Biochemist: The target is an orphan protein from Ferrimonas, possibly just one domain of it, and the binder is a nanobody.

Target sequence: MKRLITTMCLLLLALPCWSHRYHFGMTQMSLSADGTSLEVVHRYNANDMSQALALQADEGFEDNEARLRAYLNQHFVVLDNDDRVIAPQWVGQESDVRDLWIYQELPLTERLRAQFSQGVRVGVTLLFELEPSQVNTLTLQSHGTLQTWQLDRRQPAATVQLKRH

Starting nanobody: QVQLVETGGGLVQPGGSLRLSCAASGFSVSDYIMGWARQVPGKGLEWVSYILQWGTTDYQDSVKGRFTISRDNAKSTVYLQMNSLKPEDTAVYYCATGYFNSDGDFEFGSWGQGTQVTVSS

Co-folded model of the target and the binder:
Amino acid sequence: MKRLITTMCLLLLALPCWSHRYHFGMTQMSLSADGTSLEVVHRYNANDMSQALALQADEGFEDNEARLRAYLNQHFVVLDNDDRVIAPQWVGQESDVRDLWIYQELPLTERLRAQFSQGVRVGVTLLFELEPSQVNTLTLQSHGTLQTWQLDRRQPAATVQLKRH
Amino acid sequence: QVQLVETGGGLVQPGGSLRLSCAASGFSVSDYIMGWARQVPGKGLEWVSYILQWGTTDYQDSVKGRFTISRDNAKSTVYLQMNSLKPEDTAVYYCATGYFNSDGDFEFGSWGQGTQVTVSS
């Protein structure tokens, strides 16, 4: 059923141009320059992330790193070929008025390199609990190749494979 | 207000079965990693099972093949079907949201009050 509020707004005012705010996030995975790790950069709307963490008006991300790390460990999940969790290492975060930038890495041990060569499952569910229209772009850049996945609530994970040239 | 309420515990003989239920309110269980933990007498709290947002599940080795986690998103409920119960399964069982620590182990965010499971002949 449509809400009465929507109908009343159309009847009471000149038709305002309502722009839909696009709910878009990005998680980039990149092979490090020395090839020893996958660097992970998350870029998400700062206001939405503040809401997702239930931050108070006088709280910042810097003062709530434990909550932010727990949130990332719940919403960015990497599984090896036996469906065991591969835990990323935390590097840091920074924010401006628009975006929260979060930095993690996955050190490429011999085992993990073999797992990524066969393909690992990566879930990126940041902000799906807050915004049903959220779309999270996952990318992998390695050896001059870029792979891209668009993830949403219906398809929140992808198989990510480091390919050889 | 996020709440988790466990039900379905009780006394059962070895080899028996129980189904635990976890009713969630204030959130959708498909938006979070959901899991079960247990407090075994004389031991610390240990994870039992979890289910990821896209449905992948995992289990502690000691319960693998005997326990099954599932969920019903429409009812906002998580289940743990426990078959072939053993005396060492005696514990208080908790439903939880959670995340994975730096070692990849499941850790608890929000959890319920727990339900007692006693396996005794």

What is the site like?

Structural biologist: It spans helices, strands and loops, mixing hydrophobic and polar side chains. All structures and binding effects here are computed rather than measured. Numbering is sequential along each chain, with no antibody scheme, and each design is compared with the parent sequence, the best so far.

Biochemist: In CDR2, Leu52 rests against target Leu79. Is Leu52→Trp a gain, a loss or a wash?

Structural biologist: A predicted loss. No reliable pose emerges, but the indole may be too bulky for the space leucine fills.

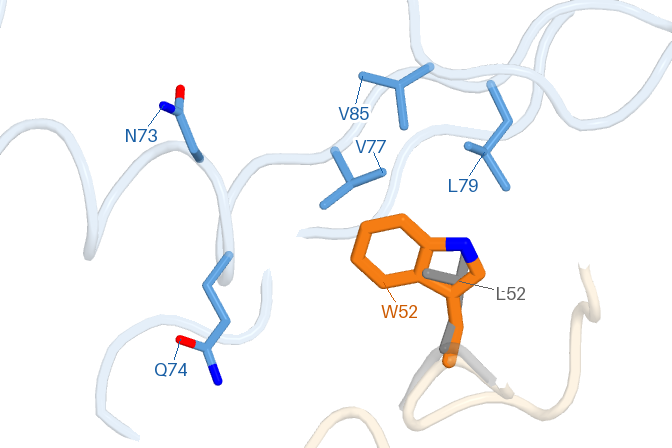
Leu52→Trp near target Val77, Leu79 and Val85, with the old side chain gray, the new one orange and target residues blue. The close-ups each come from a single predicted structure, whose polar contacts are dashed; the description keeps to bonds found in a majority of the models.

Biochemist: Binder Gln53 hydrogen-bonds to the target's Gln74 backbone and to Thr125, which it also lies against. What's the effect of Gln53→Thr?

Structural biologist: Negative, by prediction. The new contacts are uncertain, though threonine is probably too short to bridge both partners.

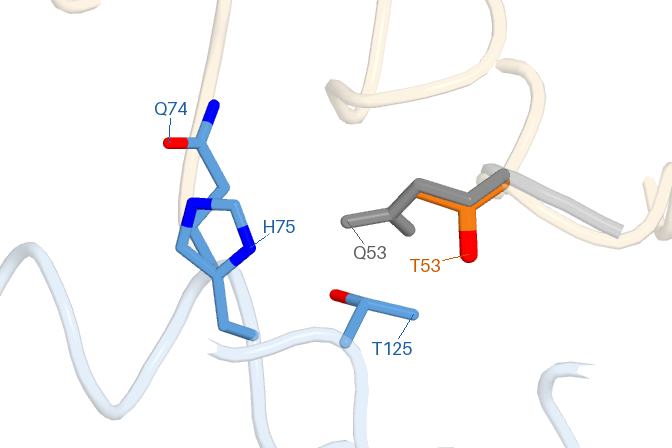
Gln53→Thr with target Gln74, His75 and Thr125.

Biochemist: Binder Trp54 covers target Val77, Leu79, Gly123, Pro156 and Ala157. What does Trp54→Val do to binding strength?

Structural biologist: Predicted strength falls sharply, and the nanobody can't be placed with confidence. Valine is hydrophobic too, but presumably too small for such a broad patch.

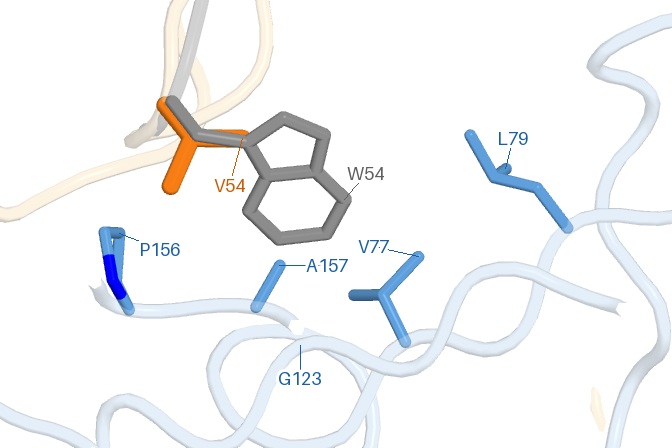
Trp54→Val, laid onto the parent's pose, with target Val77, Leu79, Gly123, Pro156 and Ala157.

Biochemist: In CDR3, Gly98 makes a backbone hydrogen bond to target Gln74, while Tyr99 lies against target Ala70, Asn73 and Gln74. How would binding shift with Gly98→Tyr/Tyr99→Met?

Structural biologist: It is expected to weaken greatly, with no dependable pose. A ring replacing glycine could crowd the target helix, and methionine lacks tyrosine's flat face. Either edit could be responsible.

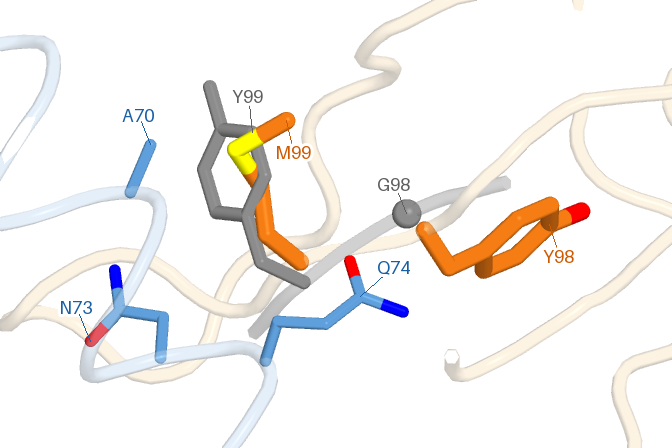
Gly98→Tyr/Tyr99→Met with target Ala70, Asn73 and Gln74.

Biochemist: In CDR1, Asp31 touches target Phe128 and Glu129 and forms a salt bridge with target Arg153. How does Asp31→Gly/Trp54→Phe, which also alters the ring on the hydrophobic patch, affect recognition?

Structural biologist: Modelled recognition suffers badly, and the placement is unclear. Glycine cannot make the salt bridge and phenylalanine offers less surface, so both may contribute.

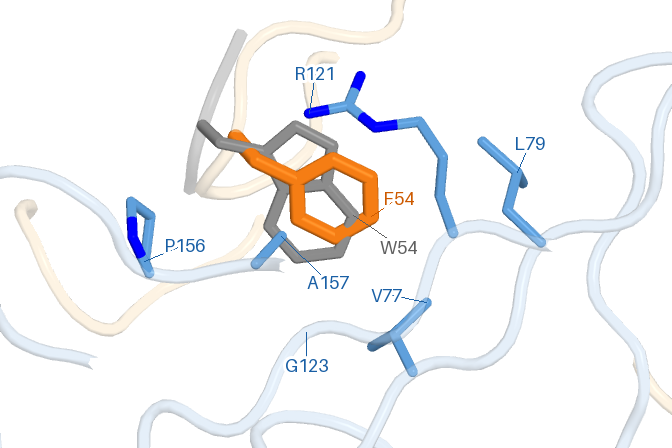
Trp54→Phe with target Val77, Leu79, Arg121 and Pro156.

Biochemist: Binder Tyr99 sits on the target helix, and binder Gly104 only grazes target Val85 and Ala87. Tyr99→Arg/Gly104→Ala: gain, loss or wash?

Structural biologist: A large computed loss, without a trustworthy pose. Flexible, charged arginine may replace the aromatic ring poorly, but this design doesn't separate the edits.

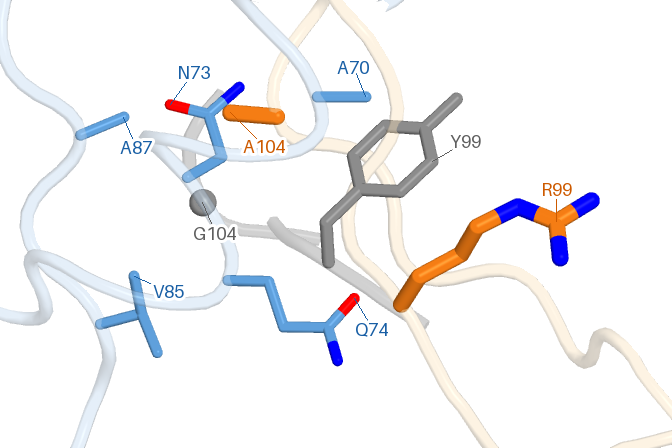
Tyr99→Arg/Gly104→Ala with target Ala70, Asn73, Gln74, Val85 and Ala87.

Biochemist: Binder Tyr32 contacts target Gln74 and Glu129, and binder Trp54 covers its patch. What's the effect of Tyr32→Asn/Trp54→Gln?

Structural biologist: Strongly negative in the prediction, with the contacts unresolved. Two aromatics become smaller amides, and polar glutamine seems ill suited to a hydrophobic surface, although either edit could matter.

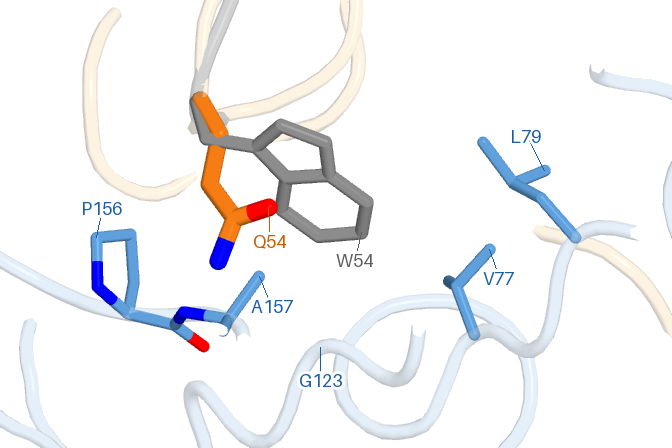
Trp54→Gln, laid onto the parent's pose, with target Val77, Leu79, Gly123, Pro156 and Ala157.

Biochemist: So the parent sequence is still the original. Its Ser102 just brushes target Ala87. What is the impact of Ser102→Asp?

Structural biologist: Predicted binding strength increases greatly. Asp102 forms a salt bridge with target Arg69, which likely explains the gain: a nearly idle position now has a partner of opposite charge. This becomes the parent sequence.

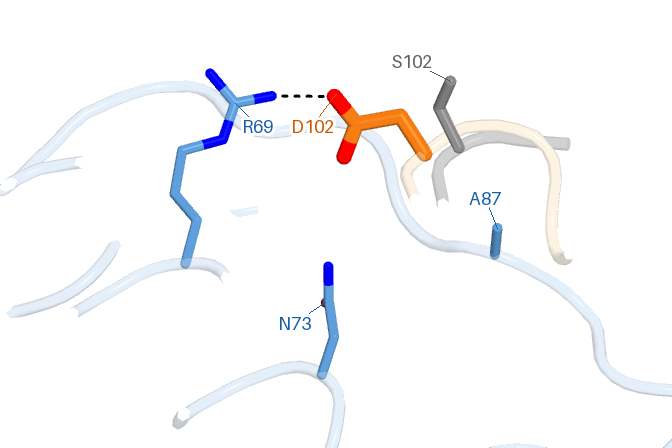
Ser102→Asp with target Arg69, Asn73 and Ala87.

Biochemist: Next door, Asn101 has only glancing contact with target Asn73 and Ala87. How would Asn101→Asp shift binding?

Structural biologist: It is expected to stay about level. Aspartate skims the same residues and apparently finds no charged partner, so the edit isn't kept.

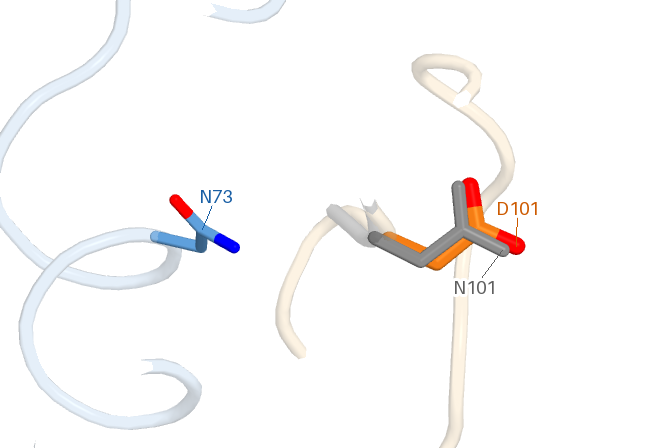
Asn101→Asp with target Asn73.

Biochemist: Binder Asp103 scarcely reaches target Ala87. How does recognition respond to Asp103→Glu?

Structural biologist: Predicted recognition looks essentially the same. Glutamate keeps the charge and the marginal contact, so its extra length seems to add nothing. The parent sequence stays.

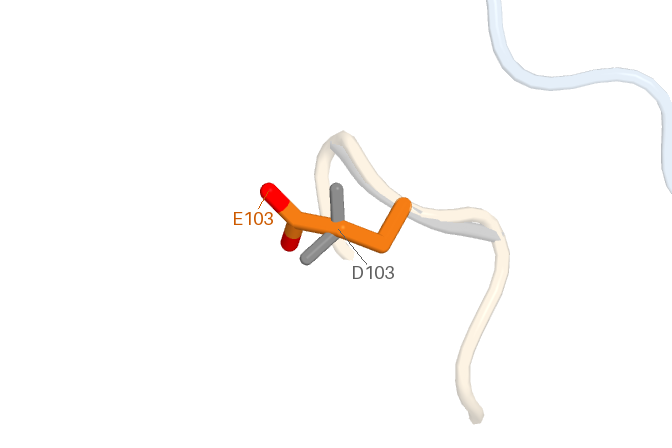
Asp103→Glu, with no target residue close enough to draw.

Biochemist: Binder Ser28 has no stable target contact, and binder Gly104 still grazes target Val85 and Ala87. Is Ser28→Arg/Gly104→Ala a gain, a loss or a wash?

Structural biologist: A predicted gain, and both edits carry forward. Arg28 lies against target Arg153 despite their like charges, and Ala104's methyl meets target Val85, while binder Tyr32 loses contact with target Gln74. Added packing from either edit may outweigh those costs. Since alanine is tolerated here, Tyr99→Arg looks the likelier culprit earlier.

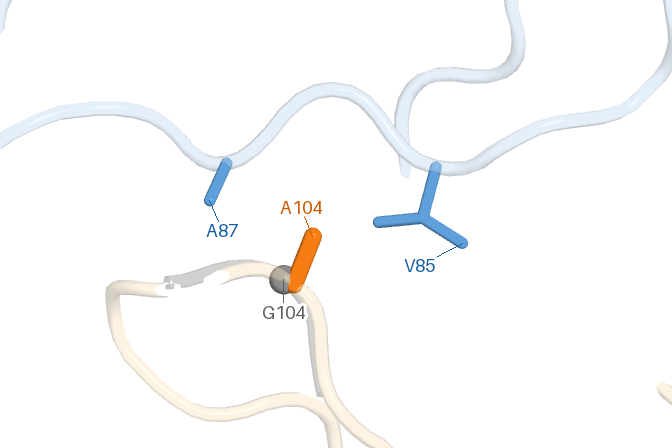
Gly104→Ala with target Val85 and Ala87.

Biochemist: Binder Leu52 still touches target Leu79. What's the effect of Leu52→Trp on this parent sequence?

Structural biologist: Strongly negative, as computed, again with no reliable pose. The edits elsewhere apparently make no room for the larger ring.

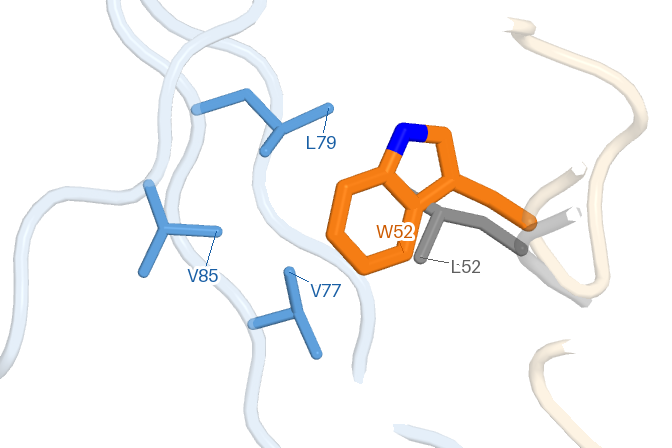
Leu52→Trp with target Val77, Leu79 and Val85.

Biochemist: Neither Phe108 nor Gly109 in CDR3 touches the target consistently. What does Phe108→Leu/Gly109→Glu do to binding strength?

Structural biologist: Modelled strength increases, and both edits join the parent sequence. Glu109 hydrogen-bonds to target Gln74, and binder Phe100 gains a backbone-to-backbone hydrogen bond with target Asn73. Those bonds plausibly help, though Leu108, still without a steady contact, could contribute by reshaping the loop.

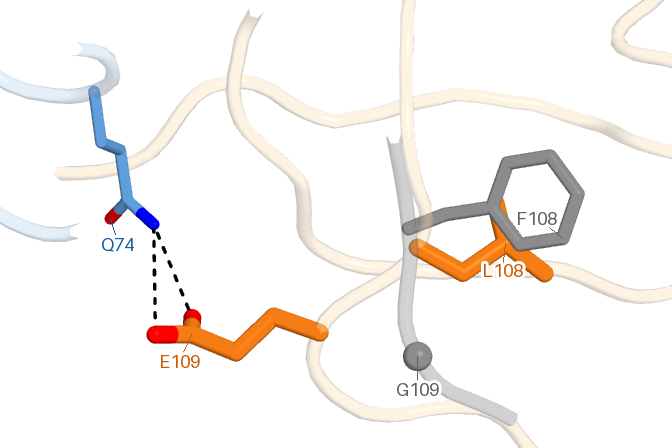
Phe108→Leu/Gly109→Glu with target Gln74.

Biochemist: Binder Asp31 and Asp102 form salt bridges with target Arg153 and Arg69, respectively. How would binding shift with Asp31→Gln/Asp102→Gly?

Structural biologist: It is predicted to weaken, so neither edit is kept. Gln31 touches target Phe128, Glu129 and Arg153, and Gly102 merely skims target Ala87. Both salt bridges vanish, which is the likely cause, though their shares are unknown. Binder Arg28 also stops packing against target Arg153, and binder Gly98 loses its bond to target Gln74.

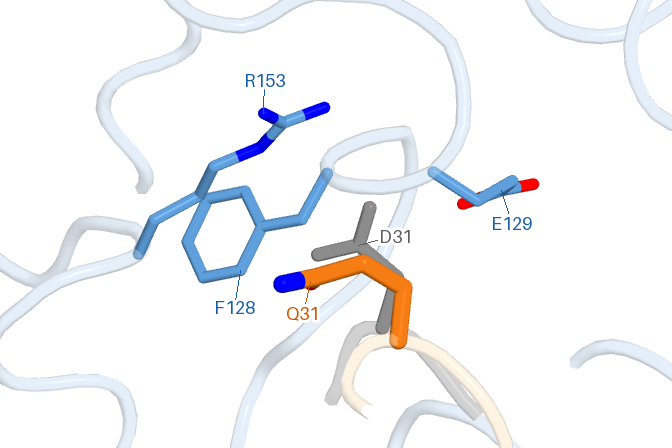
Asp31→Gln with target Phe128, Glu129 and Arg153.

Biochemist: Binder Phe100 contacts target Val77 and Val85, with its backbone hydrogen-bonded to target Asn73. Binder Ala104 also meets that Val85. How does Phe100→Ile/Ala104→Gly affect recognition?

Structural biologist: Predicted recognition suffers, and the parent sequence stands. Ile100 keeps only target Val85, Gly104 has no lasting contact, and binder Asp102 loses its salt bridge to target Arg69. Together, the smaller side chains may seat CDR3 less securely.

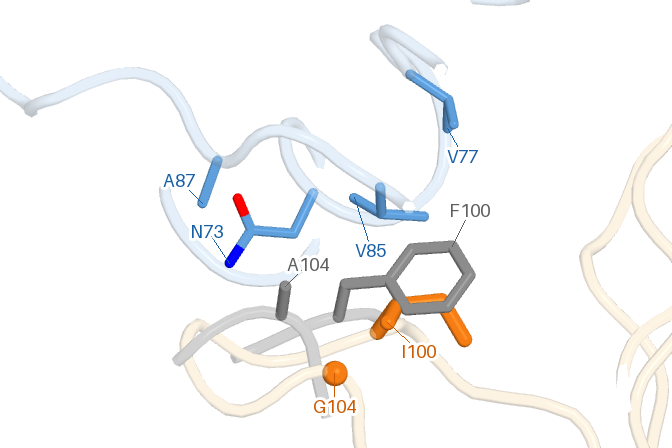
Phe100→Ile/Ala104→Gly with target Asn73, Val77, Val85 and Ala87.

Biochemist: Which design comes out best overall?

Structural biologist: The one carrying Ser28→Arg/Ser102→Asp/Gly104→Ala/Phe108→Leu/Gly109→Glu. It is predicted to bind far better than the starting nanobody, with a confidently modelled interface.

Its sequence: QVQLVETGGGLVQPGGSLRLSCAASGFRVSDYIMGWARQVPGKGLEWVSYILQWGTTDYQDSVKGRFTISRDNAKSTVYLQMNSLKPEDTAVYYCATGYFNDDADFELESWGQGTQVTVSS

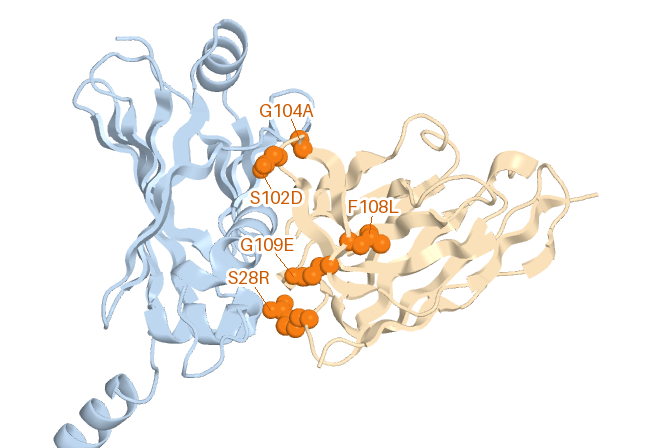
The whole final complex, with the target pale blue, the binder pale orange and side chains that differ from the start as orange spheres.

Biochemist: So what does this target want from a binder?

Structural biologist: The predictions favor a large aromatic, binder Trp54, on the hydrophobic patch around target Val77 and Leu79. Beside it, they favor a medium-sized Leu52 and a Gln53 long enough to hydrogen-bond to two partners. In CDR3, they favor Tyr99 on the target helix and Phe100 against target Val77 and Val85, though that evidence comes from paired edits.

Around this core, they favor acidic side chains facing target arginines, most clearly binder Asp102 with target Arg69, and probably binder Asp31 with target Arg153. Packing from binder Arg28 and Ala104 and a hydrogen bond from binder Glu109 may help, but none is isolated. They argue against enlarging binder Leu52, shortening Gln53, replacing the interface aromatics or removing the salt bridges, and they show little return from acidic edits that reach no partner.